User: The target is prefoldin subunit 4: MSEVVVTKDDQASINLFGRLNNRYHEASNELASLKKKLEDLEEASNEIMISDEDNTKYLLGEVFVRVENDEADELIDNETERSKAEIEKLHEEMNQAKSKMEELKVVLYAKFGNNINLEED

The starting nanobody, numbered sequentially, is: QVQLVESGGGLVQAGGSLRLSCAASGSIFDIFSMGWYRQAPGKQRELVAVIIPGILAKYADSVEGRSTISSDNAKNTVYLQLSSLKPEDTAVYYCNADVVSDDPSSFFEDYWGQGTQVTVSS

Predicted complex (target, then binder):
């Protein structure tokens, strides 16, 4: 019977698979948070539109300051666009992570077969 | 934070051979793969070969059978051996590193060398 030897390169590839998997799940969680943030930003924009007040509280660090409603609208629009851009970046990162994991998986399973289990959860 | 320095380009006769080298420095432990792309005047940059060190090499159809990509991990250097060169192989050849980092601002980055000219005369 032959034994399969794990080289330093093999260990590095297994570690890299784990790093990619961790990033995939981190990005998935960040994506969920950003989708919630976009919902909150839309609700804030609607509240300003129907408000009788001329200004709105805006969170700056740990302090709320009052800003004109036009300024609040602009701040919300800017944060909305930034969040949408970040969502697109996260989708691309998740796609790249999965693609690289598949490349590693093909080679590692071909070499180690049933002697390895690459966790993807 | 990865810097790539190519070398080995130049003028060669058709049918000849060249070896291109790319030395990586900086955050080298974050490199997933290294490879070579080329761009001829008026054309889009295209893949030539890519290597995941110690694991896998892939080649574009246009150079398969005429090229070998290899790595020297001790020197953090990747080589592209091109043989049976044709005038169609004339291009600027770029080294690329595909990097996987823990930087929260960018988990995946591509780094590029300055390019090295390969000219194949008939």
């Amino acid at each position: 019977m032959s034994e399969v030897v794990v080289t330093k390169d093999d260990q590095a590839s297994i570690n890299l698979f784990g790093r990619l998997n961790n990033r995939y799940h981190e990005a998935s969680n960040e994506l969920a948070s950003l989708k919630k943030k976009l919902e909150d930003l839309e609700e804030a924009s609607n509240e300003i539109m129907i408000s009788d007040e001329d200004n709105t509280k805006y969170l700056l660090g740990e302090v709320f300051v009052r800003v004109e409603n036009d300024e609040a609208d602009e701040l919300i629009d800017n944060e909305t666009e930034r969040s949408k851009a970040e969502i697109e970046k996260l989708h691309e990162e998740m796609n790249q992570a999965k693609s690289k994991m598949e490349e590693l998986k093909v080679v590692l399973y071909a070499k180690f077969g049933n002697n390895i289990n690459l966790e993807e959860d | 934070q990865v810097q790539l320095v190519e070398s080995g380009g130049g003028l060669v006769q058709a049918g000849g051979s060249l070896r291109l080298s790319c030395a990586a420095s900086g955050s080298i432990f974050d490199i997933f793969s290294m490879g070579w792309y080329r761009q001829a005047p008026g054309k889009q940059r295209e893949l030539v070969a890519v290597i995941i060190p110690g694991i896998l090499a892939k080649y574009a159809d246009s150079v398969e059978g005429r090229s070998t990509i290899s790595s020297d991990n001790a020197k953090n250097t990747v080589y592209l051996q091109l043989s049976s060169l044709k005038p169609e192989d004339t291009a600027v050849y770029y080294c690329n590193a595909d990097v996987v980092s823990d930087d929260p601002s960018s988990f995946f980055e591509d780094y590029w060398g300055q390019g090295t000219q390969v000219t194949v005369s008939s």

Model: All structures and effects on binding discussed here are computed predictions, not measurements.

User: What does F107I do in the first round?

Model: It is expected to enhance affinity, and it becomes the baseline. In the binder's CDR3, Phe107 rests against the target's Arg23. Isoleucine instead reaches the target's Ala27, Glu93, Met94 and Ala97, adding a backbone hydrogen bond to Glu93. The smaller, branched side chain probably fits this largely nonpolar patch well, although a few contacts elsewhere are traded for others.

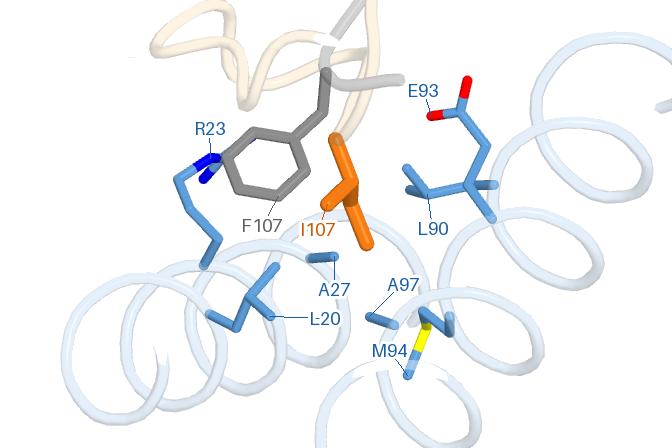
F107I near the target's Arg23, Ala27, Glu93, Met94 and Ala97, with the old side chain gray, the new one orange and target residues blue. These views use one predicted model apiece and draw its polar contacts as dashes; the discussion ignores those that don't recur across predictions.

User: How about G54S, I55L and D102T together?

Model: The trio is expected to hurt, so the baseline stays. In CDR2, Ser54 gains a hydrogen bond to the target's Asp9, and Leu55 adds the target's Ser13 to its contact with Val107. In CDR3, however, neutral threonine cannot keep Asp102's salt bridge to the target's Arg19, and the binder's Val100 also leaves that arginine. Those losses may outweigh the gains.

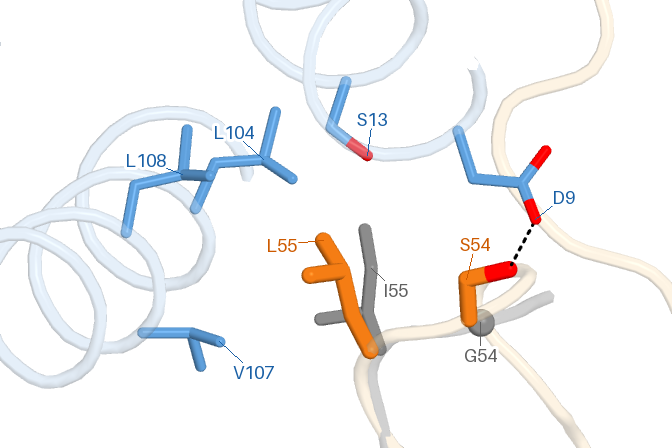
I55L and G54S near the target's Asp9, Ser13, Leu104 and Val107.

User: And I55L alone?

Model: Predicted affinity is about the same, and the substitution is not kept. Like isoleucine, leucine lies against the target's Val107, and it also reaches Leu104. This suggests that the previous round's drop involves G54S or D102T.

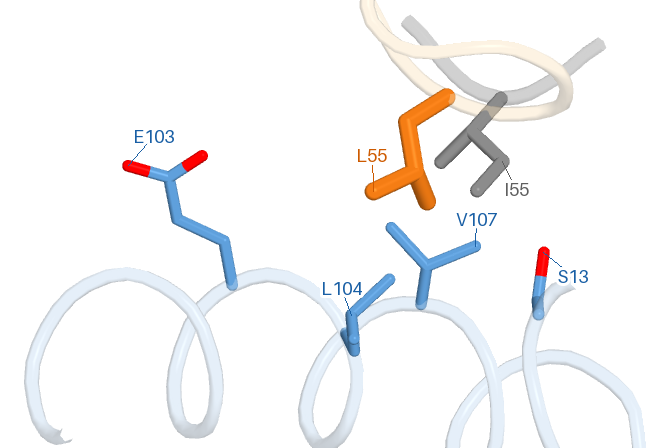
I55L beside the target's Leu104 and Val107.

User: What happens with V100D, D102L and F108L?

Model: This variant is predicted to bind more weakly and is set aside. In the baseline, the binder's Val100 touches the target's Arg19 and Leu20, Asp102 pairs with Arg19, and Phe108 spans Leu20, Glu93, Gln96, Ala97 and Lys100. The variant has no reliable placement on the target. Putting a charge beside a leucine, removing a salt bridge and shrinking a ring could each contribute.

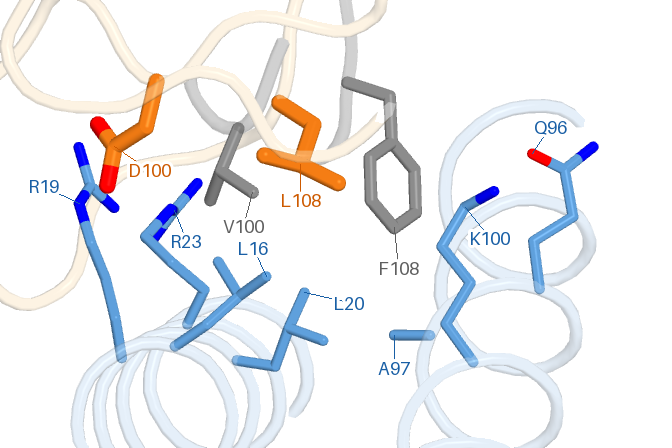
F108L and V100D laid onto the baseline's pose, near the target's Arg19, Leu20 and Lys100.

User: What about P53R, I55L and I107F?

Model: Together they are expected to enhance affinity greatly, and all three enter the baseline. The binder shifts on the target. In CDR2, Pro53 has no lasting contact, whereas arginine hydrogen-bonds to the target's Ser13 and the backbone of Asp9, and lies against Leu104 and Val107. Leu55 keeps the Val107 contact, and the restored Phe107 moves to the target's Arg19, Leu20 and Arg23.

Arg53, with its long stem and hydrogen-bonding tip, is a plausible source of the gain, but this round does not isolate it.

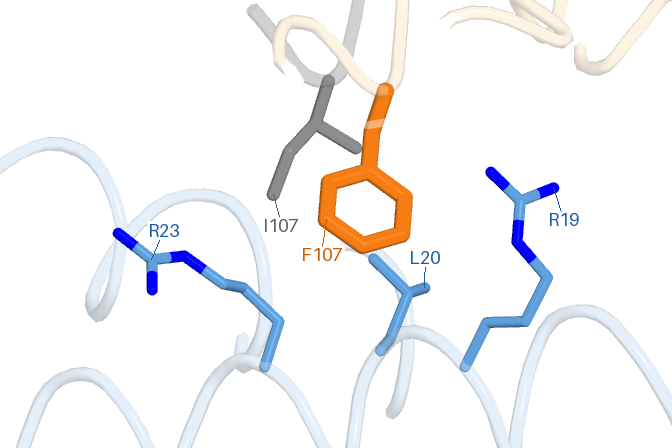
I107F near the target's Arg19, Leu20 and Arg23, with the old binder laid onto the new pose.

User: How does D30W in CDR1 fare?

Model: It is expected to reduce affinity and is dropped. The binder's Asp30 only grazes the target's Ala12 here, while tryptophan covers Ala12, Ser13 and Leu16 and hydrogen-bonds to Asp9. Meanwhile the binder's Arg53 gains a salt bridge to Asp9 but loses its two earlier hydrogen bonds and its Leu104 contact. The bulky ring may be competing with the arginine for the same surface.

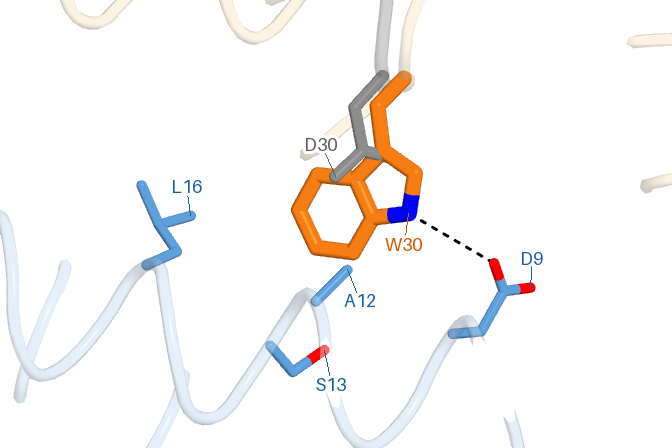
D30W beside the target's Asp9, Ala12, Ser13 and Leu16.

User: And D98A in CDR3?

Model: Little change in affinity is expected, so Asp98 stays. Alanine gives up the salt bridge to the target's Lys100, and the binder's Arg53 loses its hold on Leu104 and the Asp9 backbone. The salt bridge seems dispensable, perhaps because water can satisfy those charges nearly as well.

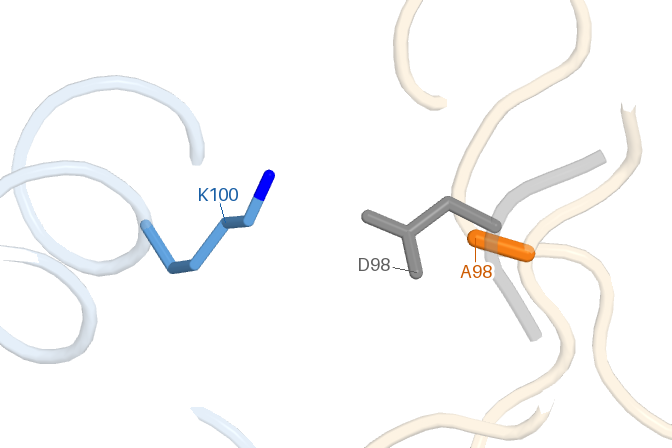
D98A opposite the target's Lys100.

User: What does I52K do?

Model: The variant is predicted to bind much more weakly and is not kept. In CDR2, Ile52 sits against the target's Glu103. Lysine could in principle pair with that acid, but no dependable binding pose emerges. A compact nonpolar residue may be needed to support the loop, though there are no new contacts to confirm this.

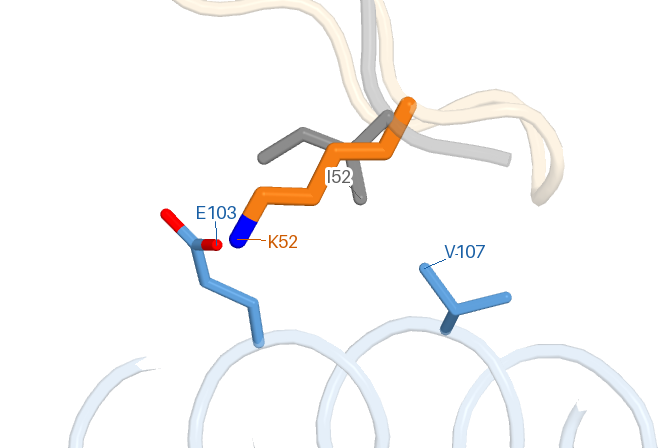
I52K laid onto the baseline's pose, near the target's Glu103 and Val107.

User: Next, R53P, L55I and S106N?

Model: They are expected to hurt badly, and the baseline stands. Proline only brushes the target's Asp9, losing the arginine's hydrogen bonds and packing, and the binder shifts. Ile55 still meets the target's Val107, while neither serine nor asparagine at binder position 106 holds a contact. Since the two residues at 55 behave alike earlier, losing Arg53 is the likeliest cause.

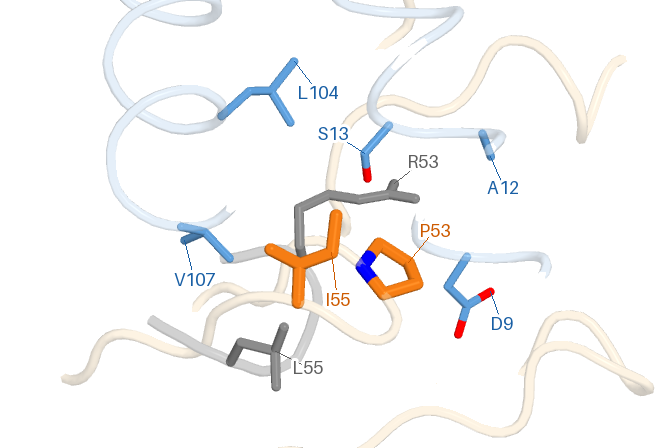
R53P and L55I near the target's Asp9, Ser13, Leu104 and Val107.

User: What about F32W, L55F and F108P?

Model: This variant is predicted to bind about as tightly as the baseline, which is retained. In CDR1, Trp32 keeps phenylalanine's contacts with the target's Leu16, Lys100 and Leu104, adds Leu20 and hydrogen-bonds to Glu103. Phe55 extends from the target's Val107 to Ala110 and Lys111. Pro108 keeps only Lys100, giving up Leu16 and Leu20. Gains and losses may cancel, so none of the three can be judged separately.

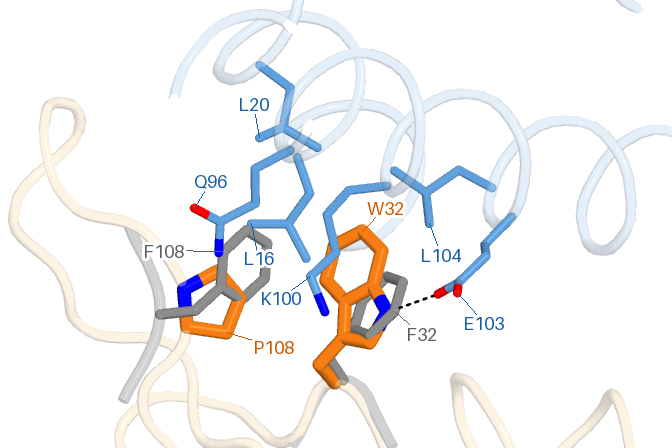
F32W and F108P near the target's Leu16, Leu20, Lys100, Glu103 and Leu104.

User: And E109Q in CDR3?

Model: This one is expected to help, and it joins the baseline. Neither glutamate nor glutamine at binder position 109 makes a steady contact, so the effect appears indirect. In CDR1, Phe29 now meets the target's Lys8 and Ala12, and Asp30 regains a salt bridge to Arg19, while the binder's Phe32 and Phe108 leave the target's Leu16. The contacts do not show why removing this charge has that effect.

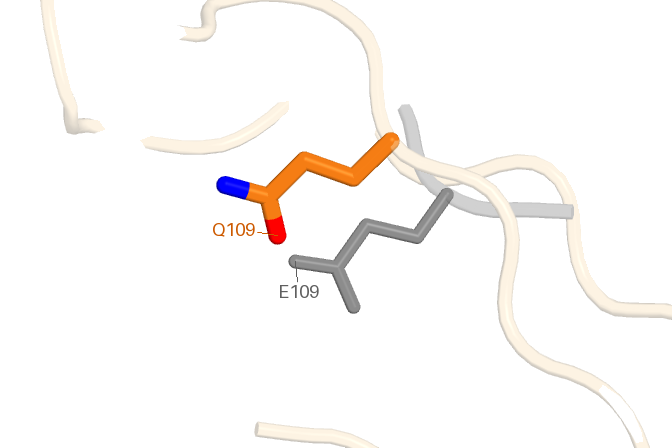
E109Q, with no target residue close enough to be drawn.

User: How does F29H compare?

Model: A large reduction in affinity is expected, so Phe29 remains. Phenylalanine lies against the target's Lys8 and Ala12, but the smaller, more polar histidine holds neither. The binder's Arg53 also loses its bond to the Asp9 backbone and its packing against Ser13 and Leu16. The nonpolar ring may therefore steady this whole end of the interface.

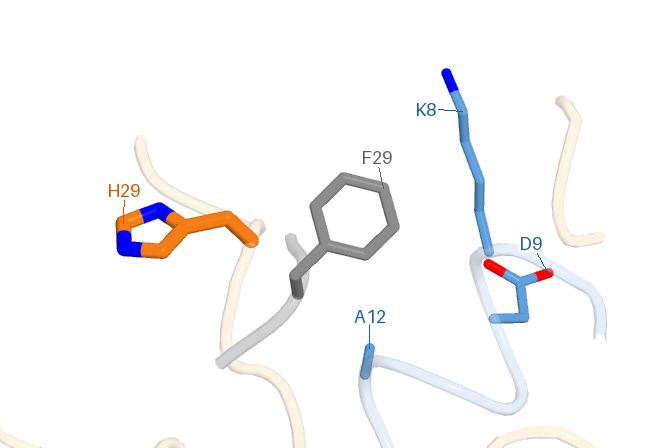
F29H near the target's Lys8, Asp9 and Ala12.

User: What does V100A do?

Model: It is predicted to weaken binding and is not carried forward. The binder's Val100 touches the target's Leu16, Leu20 and Lys100, and its backbone hydrogen-bonds to Arg19. Alanine retains only Leu16, and the contacts of the binder's Phe29 and Asp30 disappear too. Valine's two methyl groups probably fill space that alanine cannot.

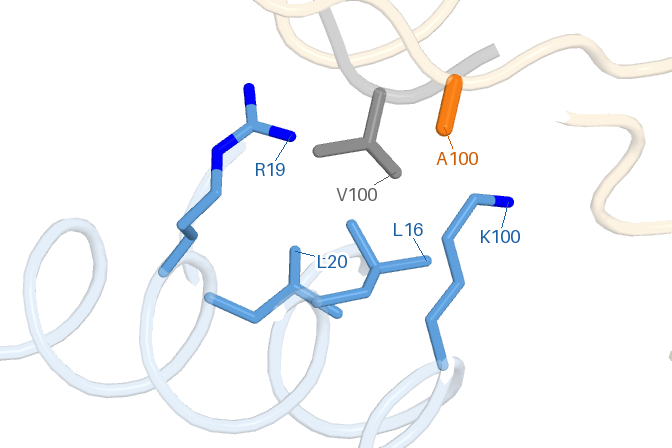
V100A among the target's Leu16, Arg19, Leu20 and Lys100.

User: And R53Y?

Model: Tyrosine is expected to hurt considerably, so arginine stays. The ring packs against the same target residues, Ser13, Leu16 and Leu104, but the hydrogen bonds to Ser13 and the Asp9 backbone are gone. The binder shifts, and its Phe29 and framework Asn73 lose their contacts. Bulk alone seems insufficient here without arginine's flexible reach and polar tip.

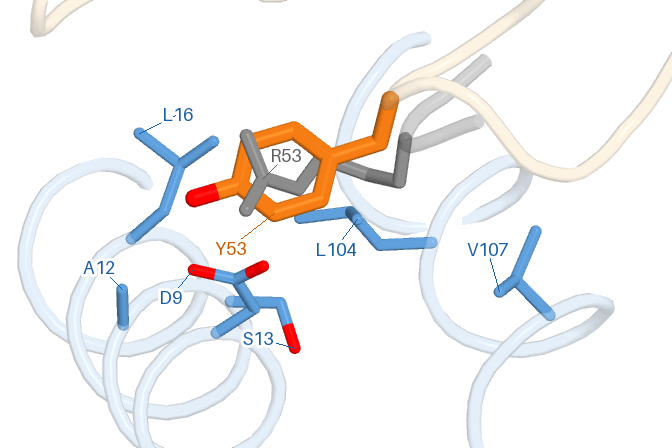
R53Y near the target's Asp9, Ser13, Leu16 and Leu104.

User: What about L55F by itself?

Model: Predicted affinity hardly moves, and Leu55 is retained. Phenylalanine keeps the contact with the target's Val107 and again reaches Ala110 and Lys111. Isoleucine, leucine and phenylalanine all seem adequate, suggesting that covering Val107 is enough and the extra surface adds little.

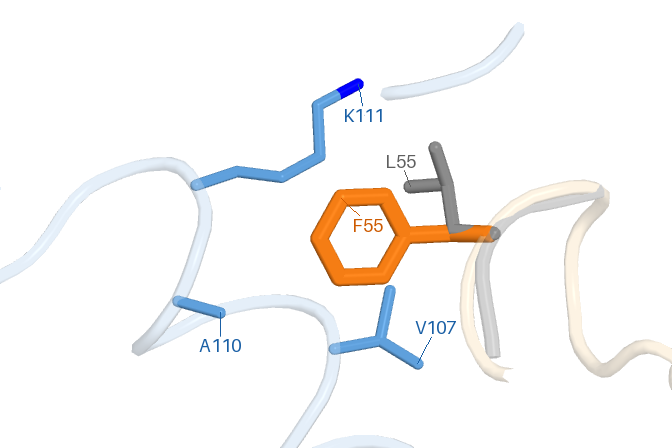
L55F beside the target's Val107, Ala110 and Lys111.

User: How does F32L fare?

Model: This variant is predicted to bind far more weakly and is discarded. The binder's Phe32 lies against the target's Lys100, Glu103 and Leu104. Leucine trades Glu103 for Leu16, and the binder's Val100 loses the target's Leu20 and Lys100. A broad aromatic ring may organize the packing around it, which would fit tryptophan being tolerated in the earlier combination.

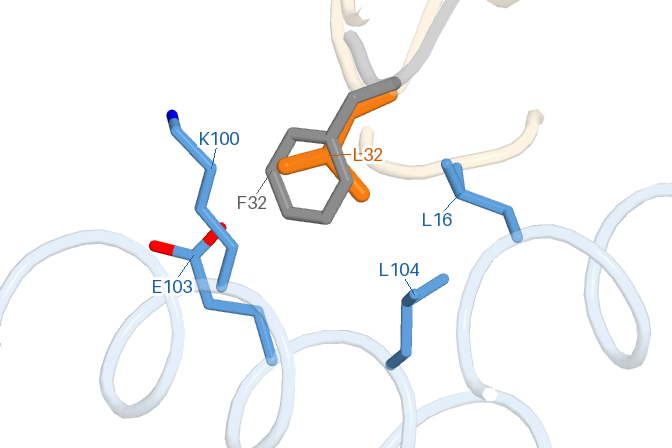
F32L among the target's Leu16, Lys100, Glu103 and Leu104.

User: And S105A?

Model: It is expected to leave affinity essentially unchanged, and the baseline stays. In CDR3, Ser105 only skims the target's Lys89, and alanine makes no lasting contact, so there is probably little to lose.

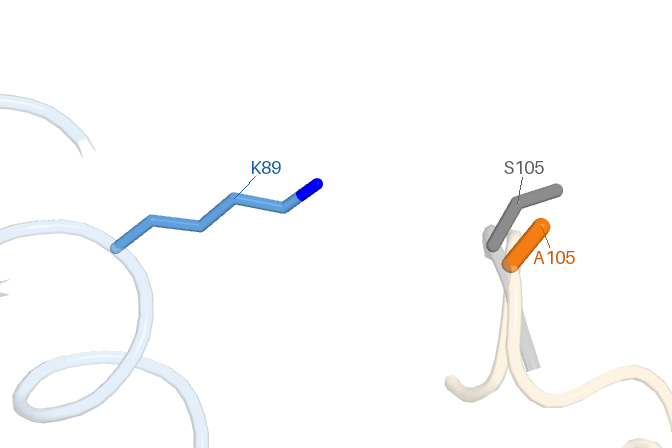
S105A near the target's Lys89.

User: Which design comes out best overall?

Model: The one carrying P53R, I55L and E109Q, with position 107 back at phenylalanine. It is predicted to bind much more tightly than the start, with a confidently modelled interface.

Its sequence is: QVQLVESGGGLVQAGGSLRLSCAASGSIFDIFSMGWYRQAPGKQRELVAVIIRGLLAKYADSVEGRSTISSDNAKNTVYLQLSSLKPEDTAVYYCNADVVSDDPSSFFQDYWGQGTQVTVSS

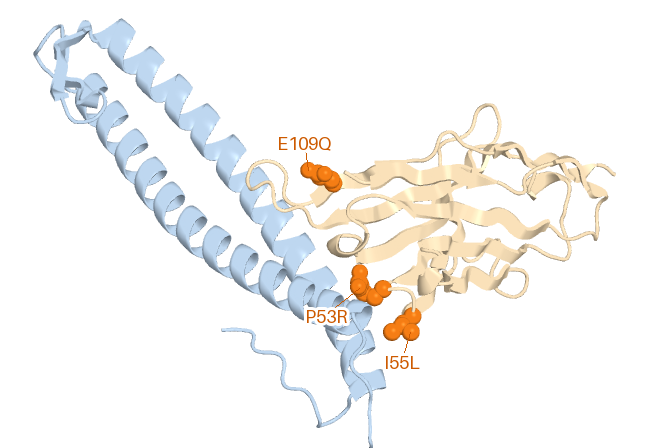
The final complex, with the target pale blue, the binder pale orange and side chains that differ from the start as orange spheres.

User: What does this target want from a binder?

Model: The predictions favor nonpolar packing on its helices, anchored by well-placed hydrogen bonds. They favor arginine at binder position 53, bonding to the target's Ser13 and Asp9 backbone. They also favor an aromatic ring at 32 against the target's Lys100, Glu103 and Leu104, phenylalanine at 29 against Lys8 and Ala12, valine at 100 against Leu16 and Leu20, and isoleucine at 52 beside Glu103.

In the best design, the binder's Phe107 and Phe108 also cover the target's Leu20, and Asp30 and Asp102 pair with its Arg19, though their individual worth is less certain. Glutamine is favored over glutamate at binder position 109. Position 55 accepts several hydrophobic side chains, and 98 and 105 tolerate alanine.

The predictions argue against shrinking binder residues 32 or 100, and against histidine at 29, tryptophan at 30, lysine at 52, and tyrosine or probably proline at 53. Extra contacts alone do not ensure tighter predicted binding, especially when they disturb the neighbors.